Designing a nanobody against region 4 of a bacterial sigma factor

A helical surface that mixes nonpolar side chains with arginines and acidic residues sets a binder a double problem: it must cover the greasy patches while leaving each charge either a partner or access to water. The target here, a bacterial RNA polymerase sigma factor 70 region 4 type 2 domain-containing protein, presents such a surface to a nanobody. All structures and binding effects described below come from computation rather than measurement.

Target sequence: MSAVIASEAARARMMMEQLPEKQRLAIAFRIDEGMSFREVGEMIGSSESAARVNYFHGIRRLRDLME

Starting nanobody: QVQLQESGGGLVQAGGSLRLSCAASERIPPDYLVGWFRQAPGREREFLAQILWIAGLAYYAESVKDRTTISRDNAKNTVYLEMNNLNADDTGIYFCAAKDSALGDGLSNWAYWGQGTQVTVSS

Here is the predicted structure of the unmutated complex.
Amino acid sequence: MSAVIASEAARARMMMEQLPEKQRLAIAFRIDEGMSFREVGEMIGSSESAARVNYFHGIRRLRDLME
Amino acid sequence: QVQLQESGGGLVQAGGSLRLSCAASERIPPDYLVGWFRQAPGREREFLAQILWIAGLAYYAESVKDRTTISRDNAKNTVYLEMNNLNADDTGIYFCAAKDSALGDGLSNWAYWGQGTQVTVSS
Repeated sequence: MSAVIASEAARARMMMEQLPEKQRLAIAFRIDEGMSFREVGEMIGSSESAARVNYFHGIRRLRDLME
Repeated sequence: QVQLQESGGGLVQAGGSLRLSCAASERIPPDYLVGWFRQAPGREREFLAQILWIAGLAYYAESVKDRTTISRDNAKNTVYLEMNNLNADDTGIYFCAAKDSALGDGLSNWAYWGQGTQVTVSS
């Protein structure tokens, strides 16, 4: 058996590359770095509410890709 | 209504390990976080780790990151917490909780909580 079997986390990160940049970054900062939505907004140059919206859309698209 | 139930607590020797389970009564929505918290006597509830259900992506509190693992078994609808190298400061009630991952970080945003399981670390 080759070492091609990837963890679900590794597969999720590959799928995240298919997302629009701000959605991908919102997920990464929120989930991998534990940032608040206000902090995510600061990192991606948006408001807190826009960061939450990007996160929401990113997560829904990620869910669809992972199906 | 998701109901969460922790198990696996008890008396553990210092230097030892624990493995806790958190079983959910229903399928956890894919975009939810399931997290572990603990509460030592006289202290506020402390975040330990969380996992995004859909992808198994984990995040850990810095204070326990080096010795803690959160994982989940989708088929069993269960989340696990493993913590190594325990010491007396790890004594407390351990809770699992779940929330919509799009909500903010406040403790009140965690909509579902287990009843907790006691972990006591002996010297």

Residues are numbered sequentially along each chain, without an antibody numbering scheme. Every edit is in the nanobody's binding loops, CDR1, CDR2 and CDR3. Each design is made from and compared with the parent sequence, meaning the best so far, and its edits carry forward only if it improves on that parent.

What happens with I54D in CDR2 and S101W in CDR3?

Prediction: The pair is computed to be highly unfavorable. In the parent, Ile54 rests against target Arg63 and Met66, and Ser101 hydrogen-bonds to target Tyr55. The new design cannot be placed reliably. A charge at a nonpolar contact or a bulky ring replacing a small hydroxyl could each be responsible.

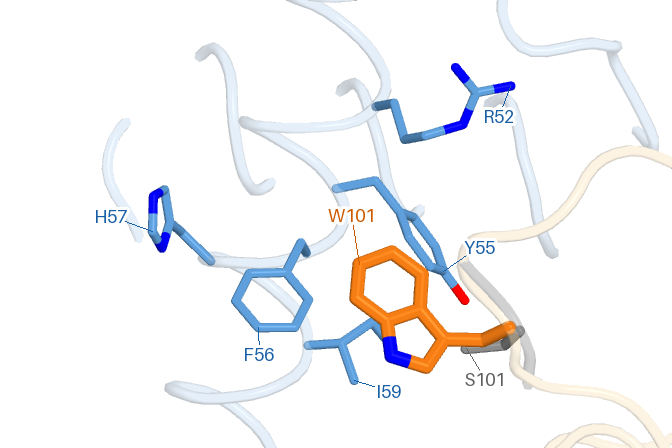
S101W is laid onto the parent's pose near target Tyr55, Phe56 and Ile59, with the old side chain gray, the new one orange and target residues blue. Each close-up shows one of several predicted models, with close polar atoms joined by dashes; the text follows the consensus of the predictions, so the two can differ.

How does D31L in CDR1 fare alongside S101N in CDR3?

Prediction: These edits are predicted to weaken binding greatly, leaving no dependable pose. Binder Asp31 only grazes target Ile59, so losing the Ser101 hydrogen bond is a tempting explanation, but neither edit is tested alone.

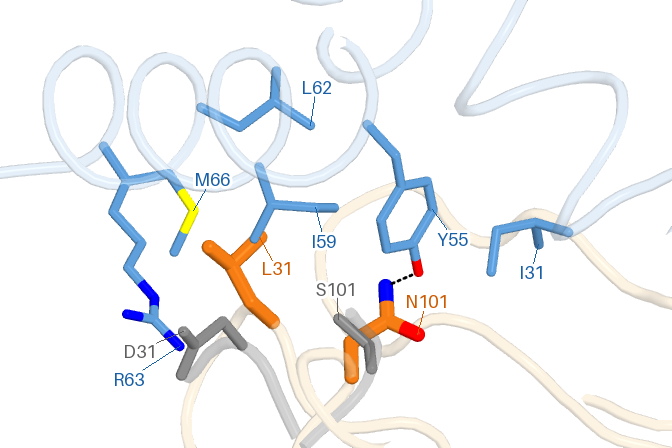
S101N and D31L appear with target Ile31, Tyr55, Ile59 and Arg63.

What does L52Y do by itself in CDR2?

Prediction: It is computed to be very unfavorable. Binder Leu52 makes a nonpolar contact with target Ile31, whereas the tyrosine design has no trustworthy placement. The rigid, hydroxyl-tipped ring may be too large or too polar for this space.

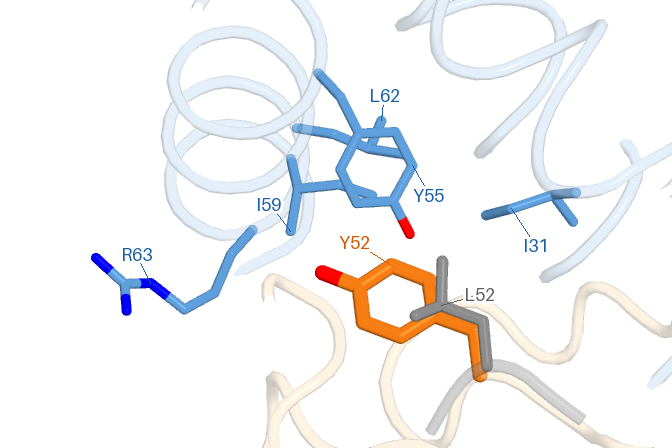
L52Y is shown among target Ile31, Tyr55, Ile59 and Leu62.

What about L52I at the same position?

Prediction: Predicted binding is about the same, so Leu52 stays. Isoleucine keeps the contact with target Ile31 and also reaches target Ile59. Matching leucine's size and nonpolar character seems sufficient, and the added contact brings no evident gain.

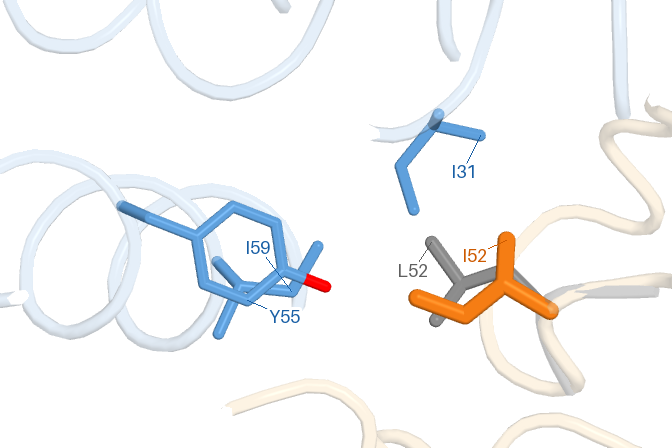
L52I is drawn beside target Ile31, Tyr55 and Ile59.

And how does L52K compare?

Prediction: Lysine is predicted to weaken binding sharply. No reliable pose emerges, plausibly because a charged amine is costly to bury where leucine meets target Ile31. Together, the edits at binder position 52 suggest a preference for a medium-sized aliphatic side chain.

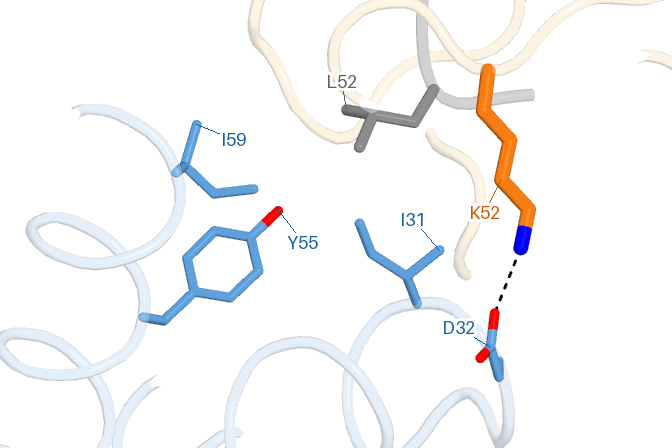
L52K appears with target Ile31, Asp32, Tyr55 and Ile59.

What follows from I54F in CDR2?

Prediction: This edit is predicted to strengthen binding, and it enters the parent sequence. Phe54 retains isoleucine's contacts with target Arg63 and Met66 and extends to Ile59 and Leu62 on the same helix. Binder Asp31 also gains a salt bridge to target Arg63. Fuller coverage of the helix's nonpolar face probably contributes.

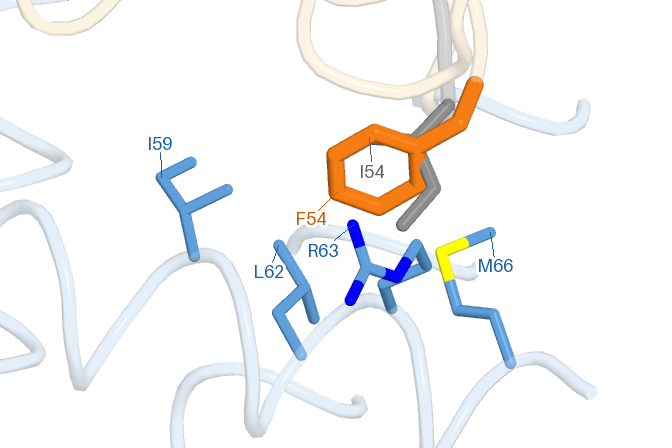
I54F is shown against target Ile59, Leu62, Arg63 and Met66.

What is the effect of F54L in CDR2 with A102V in CDR3?

Prediction: The combination is computed to be favorable, and both edits carry forward. Leu54 touches target Leu62, Arg63 and Met66 but gives up Ile59. Val102 keeps the backbone hydrogen bond to target Arg52 and lies against target Arg52 and Phe56 instead of Tyr55. The Asp31 salt bridge disappears, as does binder Leu57's contact with target Ala12. Valine's added nonpolar surface may outweigh these losses, though the credit cannot be divided.

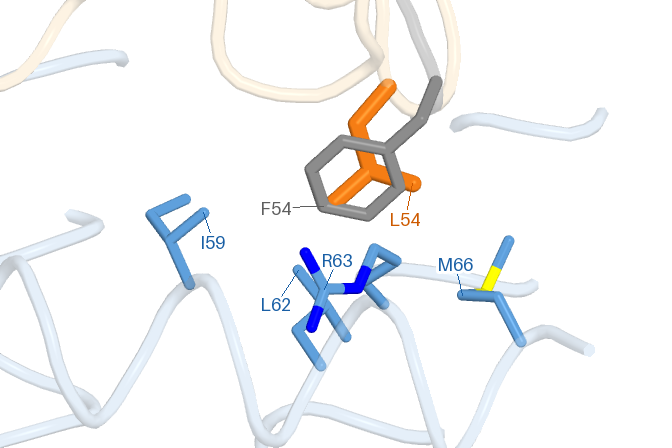
F54L is drawn with target Ile59, Leu62, Arg63 and Met66.

How do A55R in CDR2 and G104Y in CDR3 perform?

Prediction: Together they are computed to be strongly unfavorable. In the parent, Ala55 sits against target Glu8, and Gly104 skims target Arg30 and Arg52. Although arginine could in principle pair with glutamate, the design has no credible pose. Either larger residue might crowd the interface, or CDR3 may need glycine's flexibility.

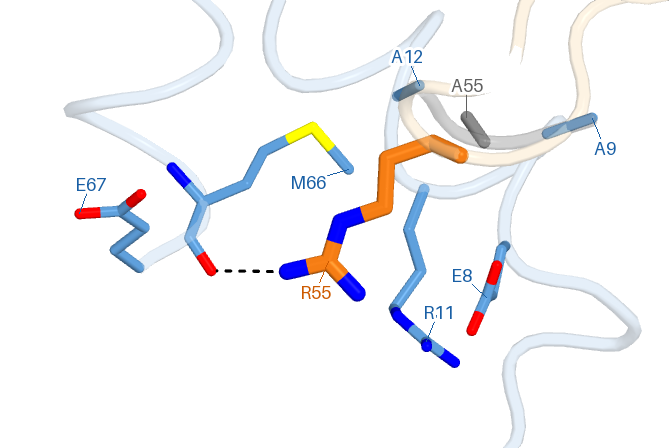
A55R appears near target Glu8, Ala9, Ala12 and Met66.

What comes of P30Y and L33F, both in CDR1?

Prediction: They are predicted to strengthen binding and join the parent sequence. Where Pro30 simply touches target Arg63, Tyr30 also hydrogen-bonds to it and reaches target Ile59. Phe33 settles against target Ile31, which leucine only brushes. Binder Ser101 gains a backbone hydrogen bond to target Arg30, while Leu54 loses target Met66. Either ring, or both, may be filling underused space.

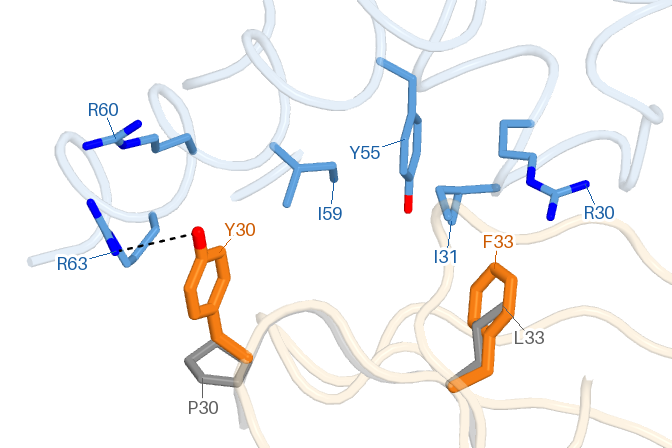
P30Y and L33F are shown with target Arg30, Ile31, Ile59 and Arg63.

How does CDR2 respond to L54F with A58T?

Prediction: This design is computed to be unfavorable. Phe54 adds target Ile59 and Met66 to leucine's contacts, and Thr58, like alanine, hardly meets target Ile31. Binder Leu57 gains target Ala12 and Arg13. However, Tyr30 loses target Ile59 and its hydrogen bond to Arg63, and Leu52 loses target Ile31. The binder's rings at 30 and 54 may compete for one patch, although threonine could also be at fault.

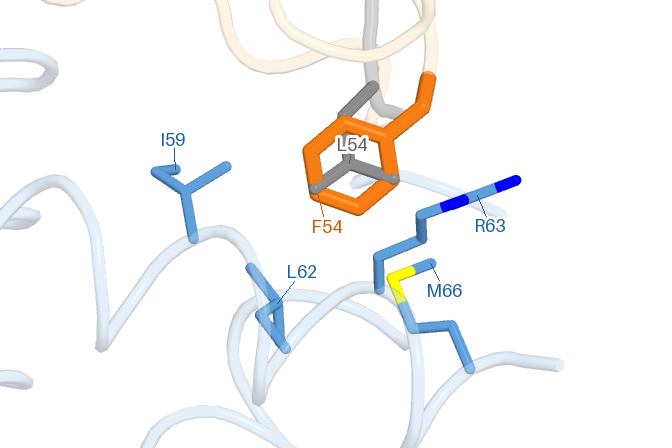
L54F is drawn beside target Ile59, Leu62, Arg63 and Met66.

What results from A55S in CDR2 and S101M in CDR3?

Prediction: The edits are predicted to weaken binding substantially. The nanobody adopts a different pose, in which Ser55 touches target Ile31 and hydrogen-bonds to its backbone, replacing alanine's contact with target Glu8. Met101 meets target Ile59, without serine's hydrogen bonds to target Arg30 and Tyr55. Those bonds may help set the parent's orientation.

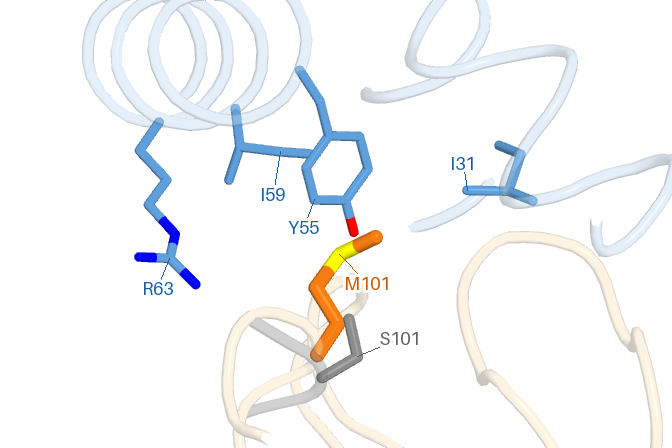
S101M appears with target Ile31, Tyr55, Ile59 and Arg63, with the parent overlaid on this design's pose.

What does adding a hydroxyl through F33Y do in CDR1?

Prediction: The edit is computed to be unfavorable. Both rings lie against target Ile31, so the contacts do not explain the difference. One possibility is that the hydroxyl sheds water without finding a hydrogen-bond partner.

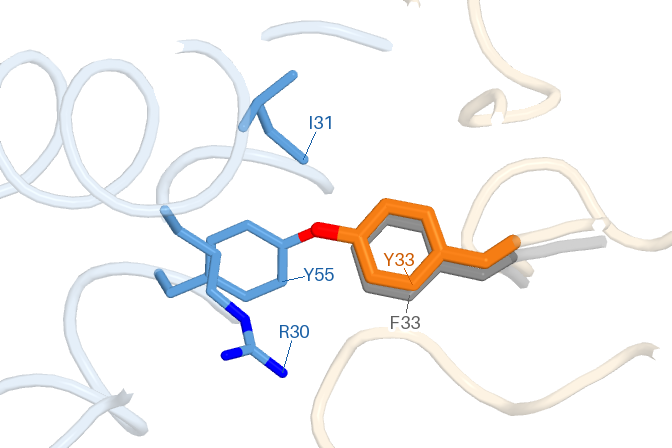
F33Y is shown near target Arg30, Ile31 and Tyr55.

How does D31S in CDR1 combine with Y59H in CDR2?

Prediction: The pair is computed to be roughly neutral and is not kept. Ser31, like aspartate, only grazes target Ile59. Binder Tyr59 lies along target Asp32, Glu33 and Gly34; histidine keeps the latter contacts and hydrogen-bonds to the Asp32 backbone. Binder Tyr30 trades its hydrogen bond to target Arg63 for contact with target Arg60. These exchanges may cancel.

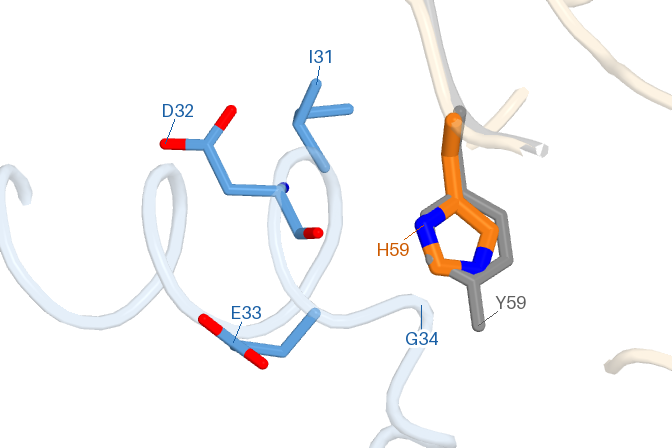
Y59H is drawn with target Asp32, Glu33 and Gly34.

What happens when Y30H in CDR1 accompanies L57I in CDR2?

Prediction: Binding is predicted to weaken. His30 still touches target Arg63 but lacks tyrosine's hydrogen bond and its reach to target Ile59. Ile57 preserves leucine's contacts with target Ala9 and Ile31. Binder Asp31 and Phe33 gain contacts with target Ile59 and Arg30, respectively. The smaller, more polar ring is a plausible cause, though it is not isolated.

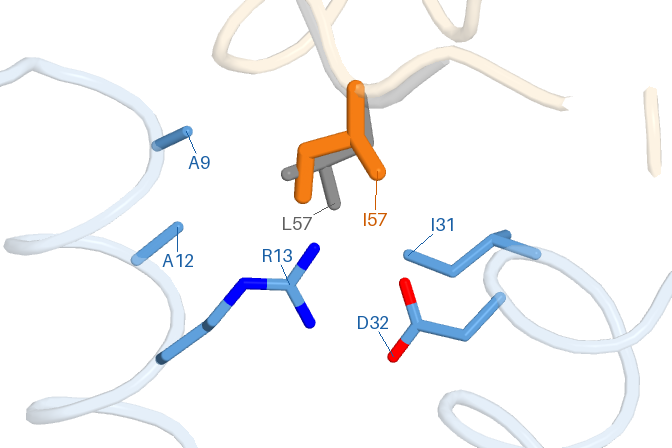
L57I appears beside target Ala9, Ala12, Arg13 and Ile31.

What about Y59H in CDR2 paired with V102L in CDR3?

Prediction: Computed binding is essentially unchanged, and the parent sequence stands. His59 again hydrogen-bonds to the backbone of target Asp32. Leu102 leans on target Tyr55 and Phe56 where valine leans on Arg52, yet the backbone hydrogen bond to that arginine persists. Both binder positions seem to allow some variation.

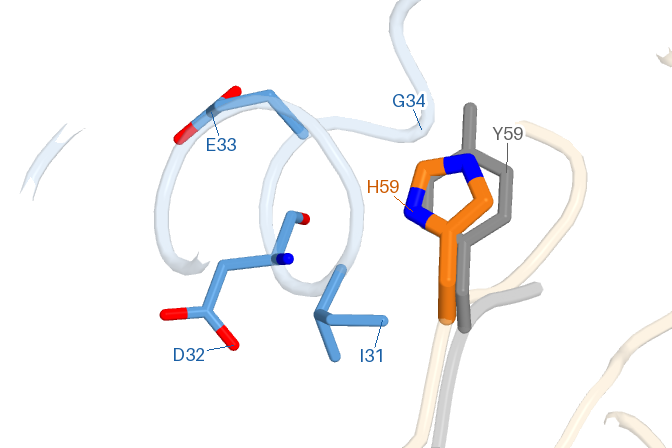
Y59H is shown alongside target Ile31, Asp32, Glu33 and Gly34.

What does removing a hydroxyl through Y30F do in CDR1?

Prediction: The edit is computed to be about neutral, so Tyr30 remains. Phe30 touches target Ile59, Arg60 and Arg63 without tyrosine's hydrogen bond, and binder Asp31 gains a salt bridge to target Arg60. Either the ring matters more than the hydroxyl, or the new contacts compensate.

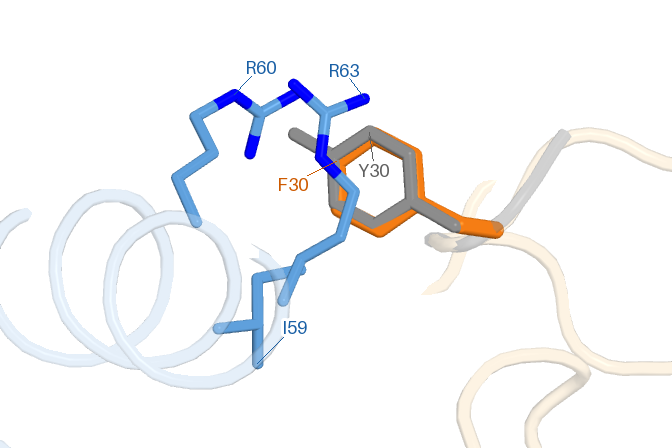
Y30F is drawn against target Ile59, Arg60 and Arg63.

How do D31F in CDR1 and A55H in CDR2 fare?

Prediction: They are predicted to weaken binding greatly. The pose shifts, with Phe31 covering target Ile59, Leu62, Arg63 and Met66, a patch that aspartate scarcely reaches. His55 leaves target Glu8 to hydrogen-bond with the backbone of target Ile31. Binder Tyr30 loses its usual contacts, and both it and Leu54 now meet target Glu8. The new ring may gain its contacts by displacing a better arrangement.

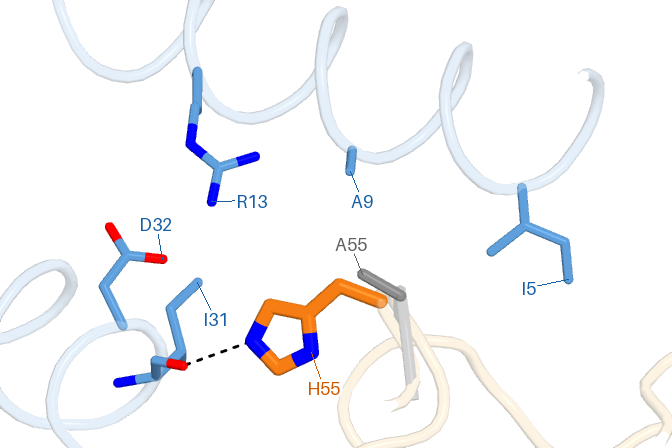
A55H appears with target Ala9, Arg13, Ile31 and Asp32, with the parent overlaid on this design's pose.

What is the effect of L54V and L57V in CDR2?

Prediction: The pair is computed to be unfavorable. Val54 retains target Arg63 but no longer reaches Leu62, while Val57 keeps target Ala9 and Ile31. Binder Ala55 loses target Glu8, and Tyr30 loses its hydrogen bond, although Tyr30 and Phe33 pick up target Arg60 and Arg30, respectively. The shorter side chains may fill the interface less well.

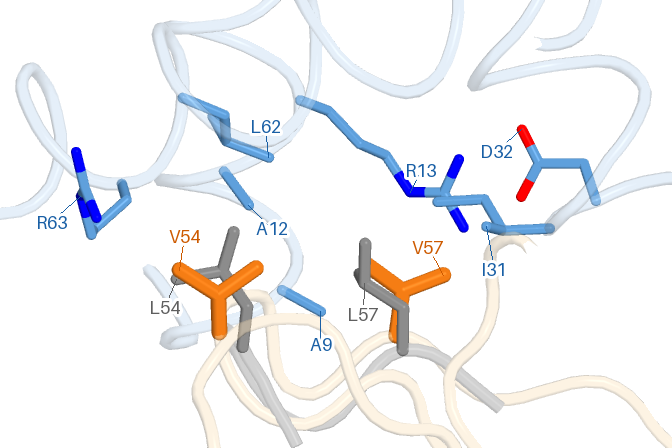
L57V and L54V are shown with target Ala9, Ile31, Leu62 and Arg63.

How does Y30I alone perform in CDR1?

Prediction: Isoleucine is predicted to weaken binding. It touches target Arg63 but loses the hydrogen bond and the contact with target Ile59. Binder Asp31 gains the same salt bridge to target Arg60 seen with Y30F. That comparison suggests that a ring spanning target Ile59 and Arg63 is the useful feature.

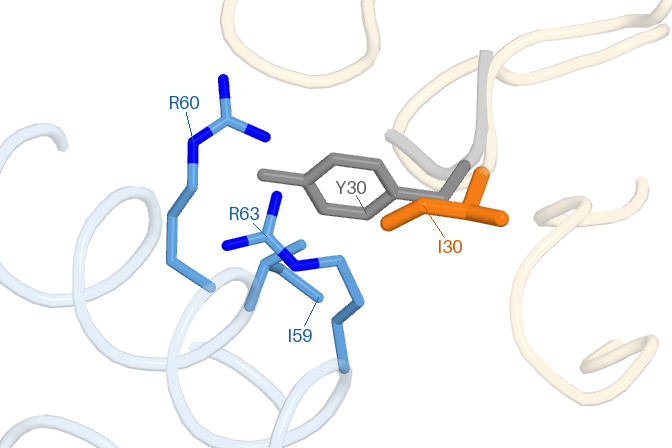
Y30I is drawn beside target Ile59, Arg60 and Arg63.

The best design overall carries P30Y, L33F, I54L and A102V relative to the start. It is computed to be far more favorable than the starting nanobody, and its interface is modelled with confidence.

Final nanobody: QVQLQESGGGLVQAGGSLRLSCAASERIPYDYFVGWFRQAPGREREFLAQILWLAGLAYYAESVKDRTTISRDNAKNTVYLEMNNLNADDTGIYFCAAKDSVLGDGLSNWAYWGQGTQVTVSS

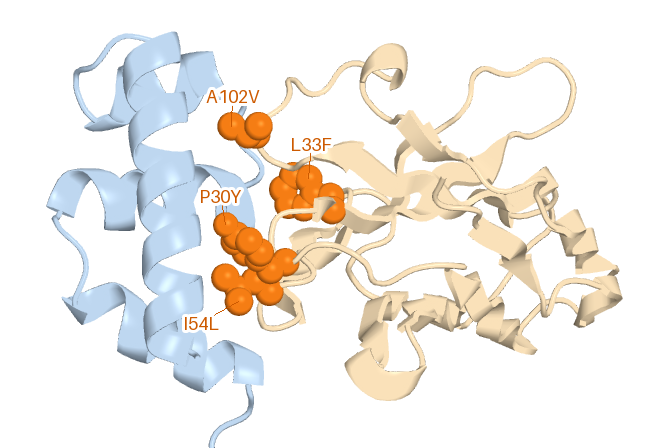
The whole final complex shows the target in pale blue and the binder in pale orange, with side chains that differ from the start as orange spheres.

For this target, the predictions favor well-fitted nonpolar side chains around its Ile31 and along the helix bearing its Ile59, Leu62 and Arg63. In the binder, that means tyrosine or phenylalanine at 30, phenylalanine rather than tyrosine at 33, and leucine or isoleucine at 52. Position 54 suits a hydrophobic residue long enough to reach target Leu62, with leucine retained beside Tyr30. Binder Leu57 covers target Ala9 and Ile31, while tyrosine or histidine at 59 lies along target Asp32 to Gly34.

The favored designs also preserve a polar network. Binder Ser101 hydrogen-bonds to target Tyr55, backbone hydrogen bonds link binder positions 101 to 103 with target Arg30 and Arg52, and valine or leucine fits at 102. Binder Asp105 and framework Arg72 form salt bridges with target Arg30 and Glu8, respectively, though no edit tests them.

The predictions argue against lysine or tyrosine at binder position 52 and isoleucine at 30. They also discourage replacing Ser101 or Ala55, putting a charge at 54, or adding bulk at 31 or 104, although those warnings rest on paired edits. Throughout, they favor judging a new contact together with whatever it displaces.